# Substitutions in a nanobody against a Nitrospirota TNase-like protein

The surface covered by the starting nanobody comprised an N-terminal strand, an acidic loop with a leucine at its centre, and one side of the following helix. It belonged to a TNase-like domain-containing protein from Nitrospirota. All structures and binding effects were computed, not measured.

Target: MGSERIRLRGIDTPELTEPRGPEARQRLDQLLKEGPIRIVPHGQDVYGRTVADVFVNGKNVAEVLKQEGFAKPQS

Starting nanobody: QVQLVESGGGLAQAGGSLRLSCAASGRTVDDYVMAWFRQPPGKEREFVAAGNWRRDSTYYADSVKGRFTISRDNAKNTVYLQMNSLKPEDTAVYYCAAQPVDDGGSSNLLGYWGQGTQVTVSS

Structure prediction before any mutation:
């Protein structure tokens, strides 16, 4: 997949060294396997990554992660 | 871009030890949260260990805590996984992964991954 330079817009998940961080990563990977992916770009960050909304089977991945409790508190 | 190459896998006996290496090129490992994942035969990839050396922080899966240690050598730009007291359940392909520091956790759609190294632990 040629999308390693894409950052999900609108969510800030825990790092891999924090509790829930590995679970958030695993959940994202599972979601990306569930169907066709649609990427809606919204510009670039300072690292050159495309900041984007990502949809899988019509579901916004960032919103799914937020609903399942993977967003950092107060982010 | 960072590129990762794992090595050090192989066959071990239960109770034995192995050390895996993850050589990084392109960027220093200190710019990333570095992690090890593994994929046991017929199972999903699962988290093993992670280190963030800018924040002096490490984190381990419960199944390996106390037995495995993640570390790095800045001079060689290499991350290690020291695996002690190996069990047959540790049999898997082990992957090195990198997540940019200050990237908001798992917000990156894809991480940077190596190709994996096989570890087999027999009775």

Residues are numbered sequentially along each chain, not by an antibody scheme. Every substitution was in the nanobody, and each variant was compared with the parent, the best design up to that point.

## CDR2 and the end of CDR3

For the Gly51Ala variant, predicted affinity stayed level. Both residues only grazed target Thr17 from CDR2, and the loss of three CDR3 backbone hydrogen bonds carried no evident cost.

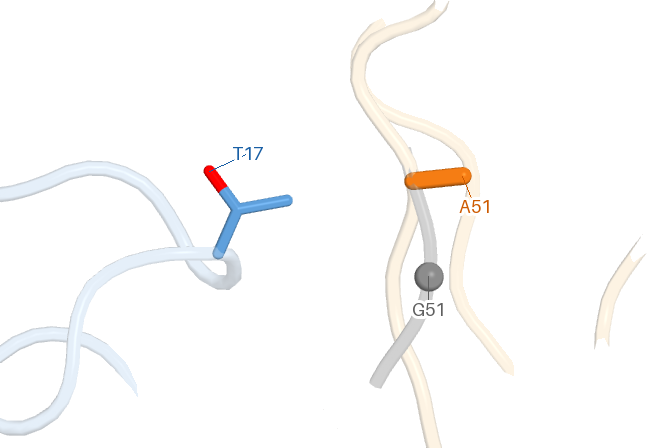
Gly51Ala beside target Thr17, with the old side chain gray, the new one orange and target residues blue. Only one of the repeated predictions is pictured each time, with dashes for its possible hydrogen bonds; the text counts only contacts that most of the models share.

With Gly51Lys and Tyr59Glu, affinity was expected to stay put. Lys51 remained peripheral, while Glu59 gave up the tyrosine's packing against target Thr17, Glu18, Pro19 and Pro22. New contacts from nanobody Phe37 and Ser57 may have compensated.

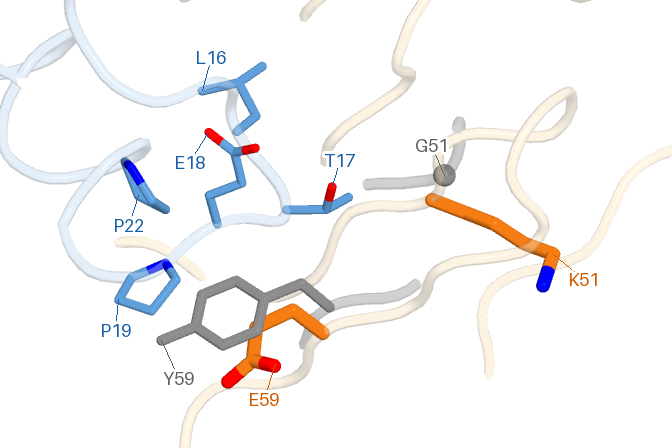
Tyr59Glu and Gly51Lys with target Leu16 to Pro19 and Pro22.

The Ala50Val/Leu110Asp variant was predicted to bind far less avidly than the parent, and no reliable complex emerged. Ala50 had rested against target Leu16 and Thr17, and Leu110 against target Ser3 and Glu4. Crowding at the first site or charge repulsion at the second could have been responsible.

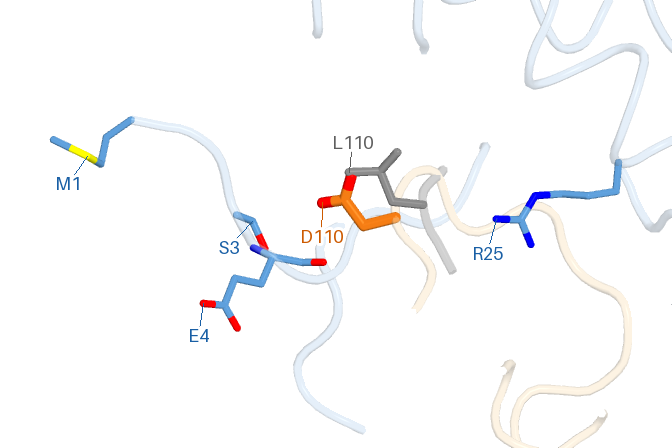
Leu110Asp with target Met1, Ser3, Glu4 and Arg25.

For Ser57Arg with Gly111Leu, the computed verdict was much better, and this became the parent. Where serine had only brushed target Thr17, Arg57 lay against it and formed a salt bridge with target Glu15. In CDR3, Leu111 packed against target Arg25, which glycine had scarcely reached. Either could have supplied the gain.

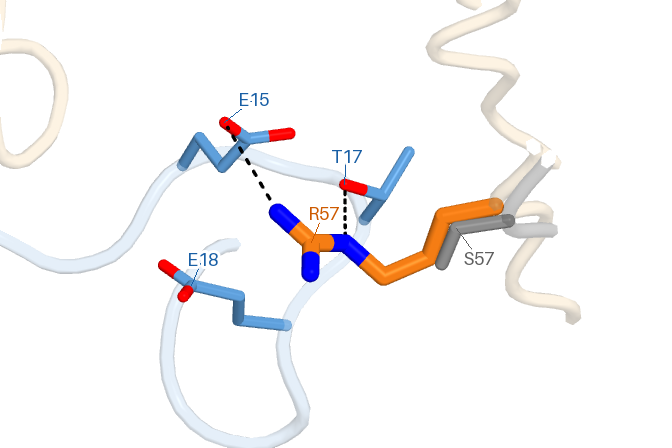
Ser57Arg with target Glu15, Thr17 and Glu18.

## The CDR3 strand and the contacts around the acidic loop

For the Asn108Gly/Leu109Glu variant, predicted affinity fell steeply, and its placement on the target was uncertain. Leu109 had paired its backbone with target Ile6 and set its side chain among target Ile6, Leu32 and Val54. A carboxylate probably suited that hydrophobic pocket poorly, although glycine may also have loosened the loop.

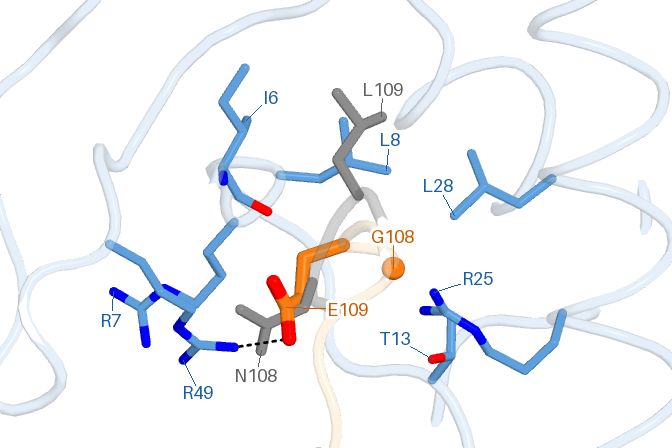
Leu109Glu and Asn108Gly with target Ile6, Leu8, Arg25, Leu28 and Arg49.

With Ser107Leu and Leu109Phe, affinity was expected to decrease. Leu107 traded hydrogen bonds to the backbones of target Leu8 and Ile11 for contacts with target Thr13, Arg25 and Leu28. Phe109 occupied the pocket but lost the backbone bond to target Ile6, suggesting that the added bulk disturbed strand pairing.

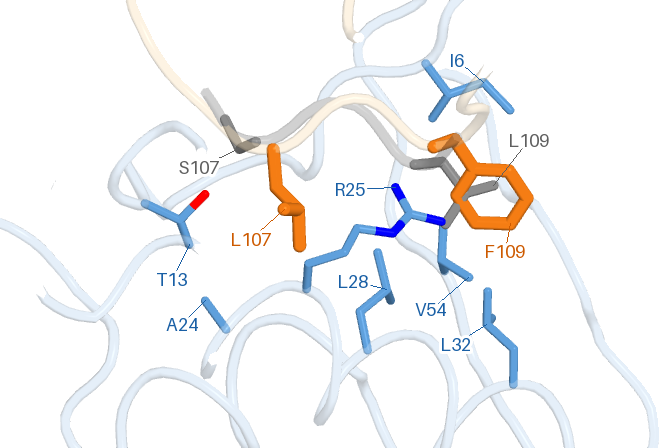
Leu109Phe and Ser107Leu with target Ile6, Thr13, Arg25, Leu28, Leu32 and Val54.

The Ala35Val variant was predicted to bind far less avidly, with no dependable binding arrangement. Ala35, in CDR1, had only just reached target Leu16, so there may have been no room for a branched side chain.

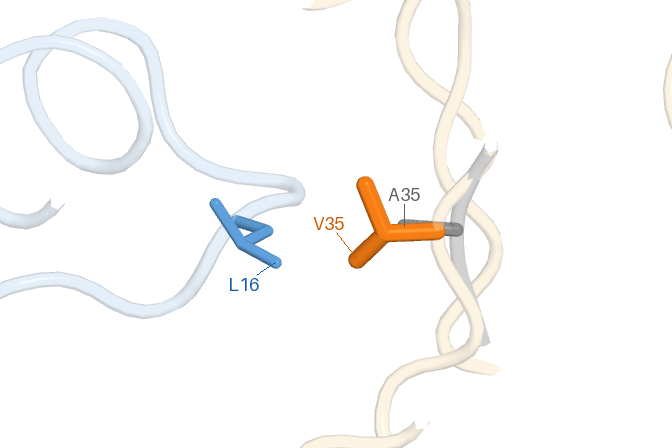
Ala35Val, laid onto the parent's pose, beside target Leu16.

Tyr59Asn was judged better in the modelling and was carried forward. The tyrosine had spread across target Thr17 to Pro22 and hydrogen-bonded to the Pro19 backbone. Asparagine kept the Thr17 contact and bonded to the target Leu16 backbone instead. Since glutamate had brought no gain, a well-placed amide probably mattered more than removal of the ring.

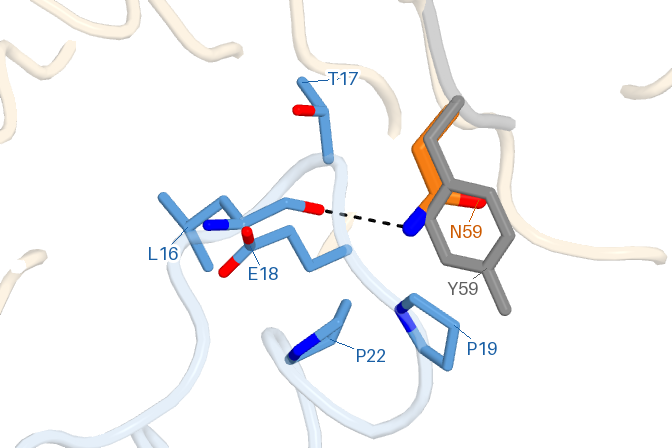
Tyr59Asn with target Leu16 to Pro19 and Pro22.

For the Arg57His/Ser107Leu variant, predicted affinity fell. His57 still touched target Thr17 but lacked the salt bridges that arginine now made with target Glu15 and Glu18. Leu107 kept the backbone bond to target Leu8 but lost the bond to Ile11. Either loss might have explained the decline.

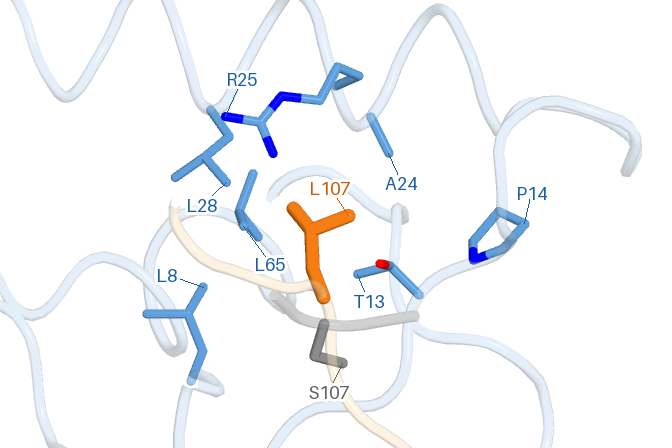
Ser107Leu with target Leu8, Thr13, Arg25 and Leu28.

With Leu109Phe alone, affinity was expected to decrease. The ring retained leucine's contacts and added target Leu8, but nanobody Asp103, Ser106 and Ser107 each lost a hydrogen bond to the target. The pocket apparently admitted phenylalanine at the expense of the neighbouring loop.

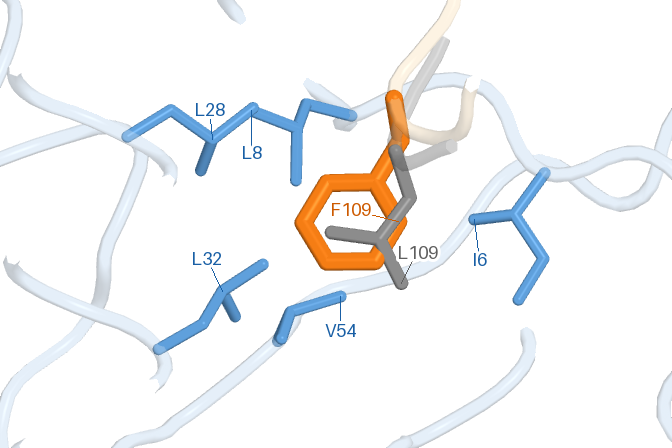
Leu109Phe with target Ile6, Leu8, Leu28, Leu32 and Val54.

## CDR3 and the target's charged residues

The Asp103Gly/Asn108Asp variant was predicted to bind about as well as the parent. Asp108 replaced a hydrogen bond to target Arg49 with salt bridges to target Arg5 and Arg49. However, Gly103 lost the bond to target Tyr47, and nanobody Asp102 switched from Arg49 to Arg5, so gains and losses may have cancelled.

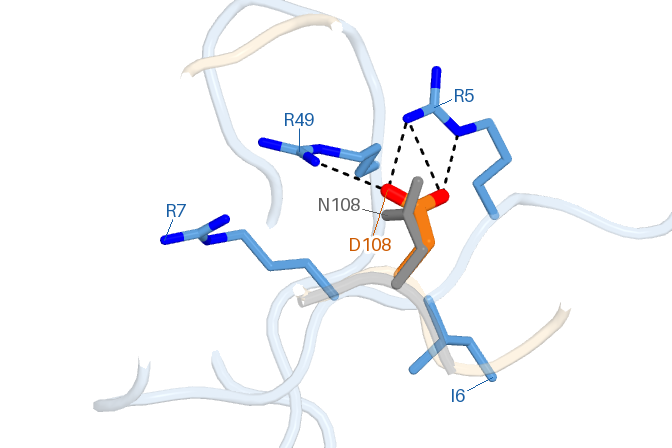
Asn108Asp with target Arg5, Ile6, Arg7 and Arg49.

For Arg57Thr with Tyr112Trp, the computed verdict was worse. Thr57 kept the hydrogen bond to target Thr17 but neither salt bridge, while Trp112 was as marginal a contact as tyrosine. Nanobody Arg55 took over target Glu15 and Glu18, apparently without making up the difference.

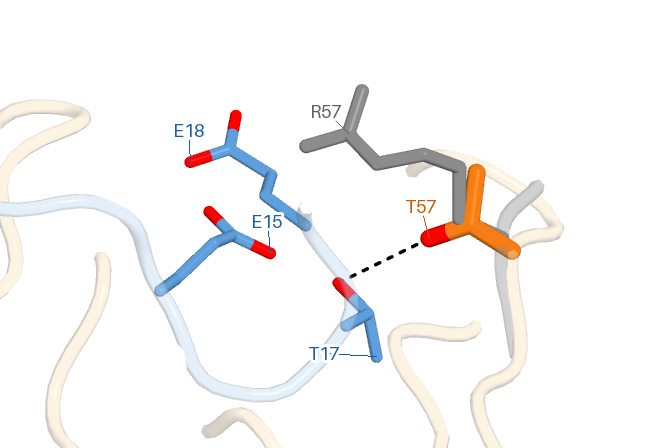
Arg57Thr with target Glu15, Thr17 and Glu18.

For the Leu111Phe variant, predicted affinity fell. Phenylalanine kept the contact with target Arg25 and also reached target Leu16, but nanobody Leu109 no longer lay against target Val54. The larger ring may have nudged that neighbour out of place.

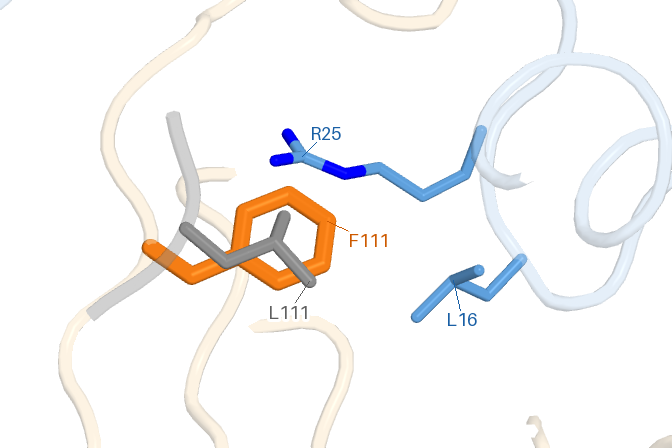
Leu111Phe with target Leu16 and Arg25.

With Gly104Val and Leu109Arg, affinity was expected to drop sharply. Val104 lost glycine's faint contact with target Asp12, and Arg109 abandoned both the hydrophobic pocket and the backbone pairing with target Ile6. The nanobody shifted on the target, plausibly because the pocket could not accommodate a charge.

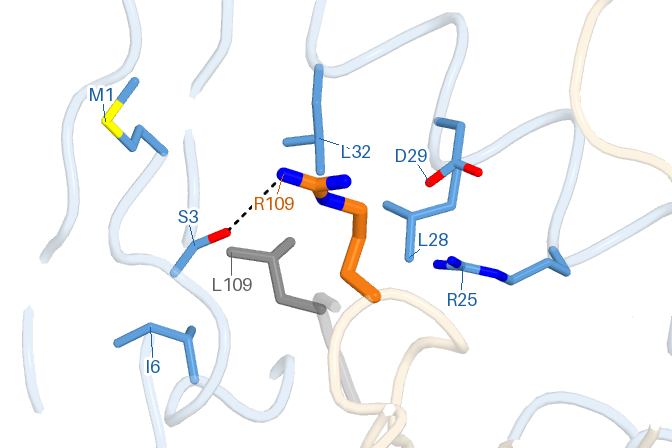
Leu109Arg with target Ile6, Arg25, Leu28, Asp29 and Leu32.

The Ala35Met/Asn108Trp variant was predicted to bind far less avidly. Trp108 spread over target Arg5 to Arg7 but lost the hydrogen bond to target Arg49. Met35 pressed against target Leu16, while nanobody Gln99 lost its hold on target Glu15 and Leu16. As with valine, crowding at position 35 was a likely contributor.

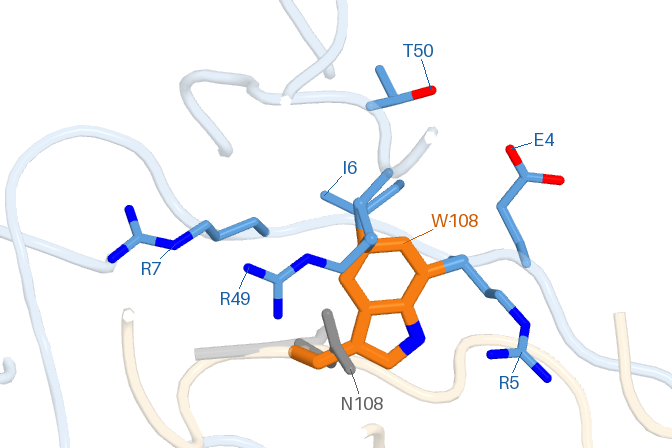
Asn108Trp with target Arg5, Ile6, Arg7 and Arg49.

## The flanks and centre of CDR3

Pro100Glu with Tyr112Asn was judged better in the modelling, and the pair entered the parent. Proline had made no lasting contact, whereas Glu100 formed a salt bridge with target Arg5. Asn112 lost tyrosine's slight contact with that arginine. The new charge pair was the likelier cause, though neither substitution was tested alone.

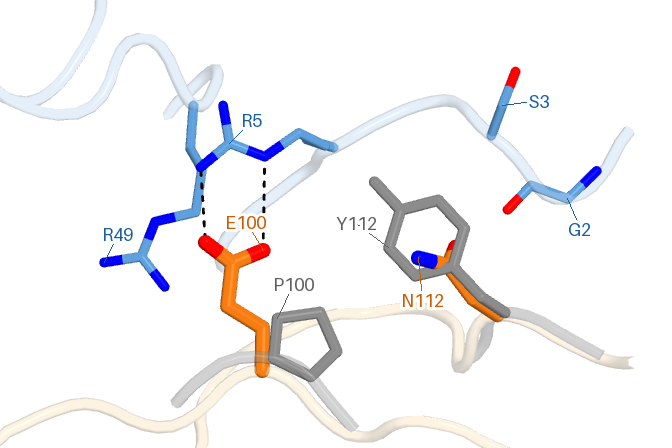
Pro100Glu and Tyr112Asn with target Gly2, Ser3, Arg5 and Arg49.

For the Leu111Lys variant, predicted affinity fell steeply. Leucine had packed against target Arg25, and lysine placed a positive charge close to it, probably turning a favorable contact into repulsion.

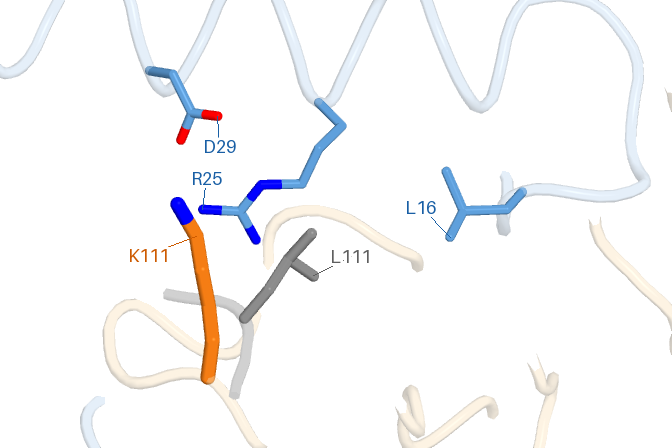
Leu111Lys with target Leu16, Arg25 and Asp29.

With Gly104Ser and Leu111Arg, affinity was expected to decrease greatly. Ser104 hydrogen-bonded to target Arg7 in place of glycine's backbone bond to target Lys72. Arg111 held no stable contact, and nanobody Ser107, Asn108 and Leu109 each lost a hydrogen bond. This was consistent with target Arg25 disfavoring a positive neighbour.

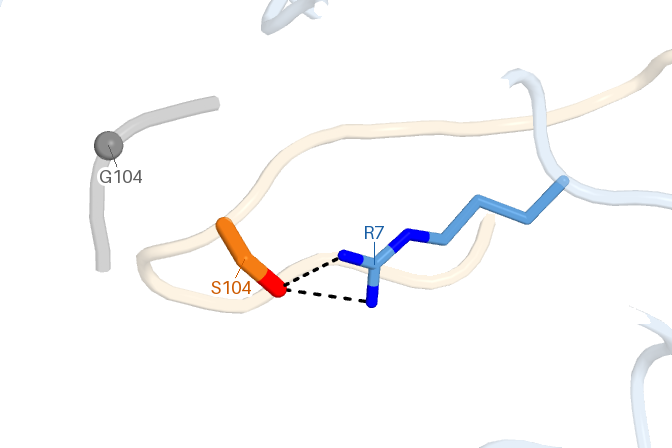
Gly104Ser beside target Arg7, with the parent laid onto the variant's pose.

The Leu109Ile variant was predicted to bind much as the parent did, and leucine was retained. Isoleucine preserved the backbone bonds and the packing against target Ile6 and Leu8, though not Leu32 or Val54. An aliphatic residue of the same size seemed sufficient.

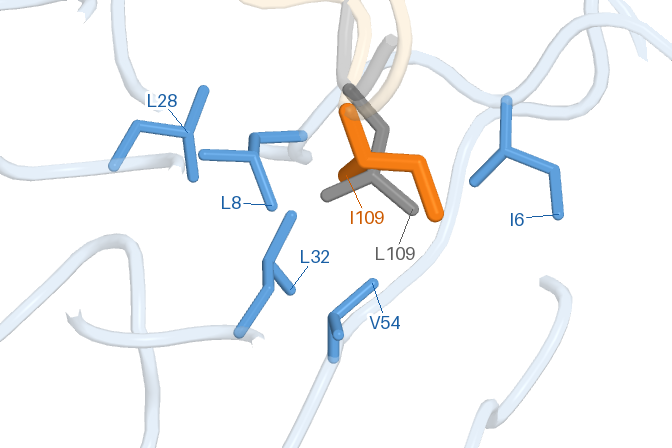
Leu109Ile with target Ile6, Leu8, Leu28, Leu32 and Val54.

## The complete interface

The best design carried Ser57Arg, Tyr59Asn, Pro100Glu, Gly111Leu and Tyr112Asn. It was predicted to bind far better than the starting nanobody, with a confidently modelled interface.

Final nanobody: QVQLVESGGGLAQAGGSLRLSCAASGRTVDDYVMAWFRQPPGKEREFVAAGNWRRDRTNYADSVKGRFTISRDNAKNTVYLQMNSLKPEDTAVYYCAAQEVDDGGSSNLLLNWGQGTQVTVSS

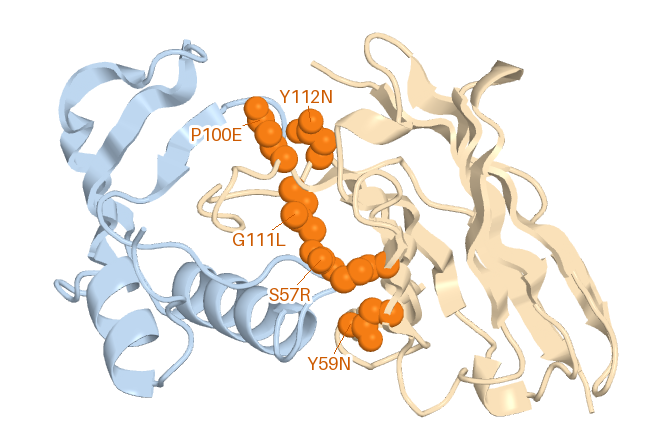
The final complex, with the target pale blue, the nanobody pale orange and side chains that differ from the start as orange spheres.

The predictions favored a CDR3 whose backbone paired with target Ile6 and Leu8 through nanobody positions 109 and 107. Position 109 called for leucine or isoleucine in the hydrophobic pocket, and position 111 for leucine against target Arg25. At the acidic loop, the preferred design offered Arg57 to target Glu15 and Glu18, and Asn59 to the backbone of target Leu16, whose side chain was enclosed by nanobody Phe37, Phe47, Ala50 and Gln99. Nanobody Glu100 and Asp102 complemented target Arg5, Arg7 and Arg49.

The modelling argued against anything larger than alanine at nanobody position 35, phenylalanine at 109 or 111, and positive charge at 111. Variants that charged position 109, replaced Arg57 or put leucine at 107 also fared worse, although each carried a second substitution. Added bulk was generally disfavored where it displaced existing hydrogen bonds or packing, even when it made new contacts.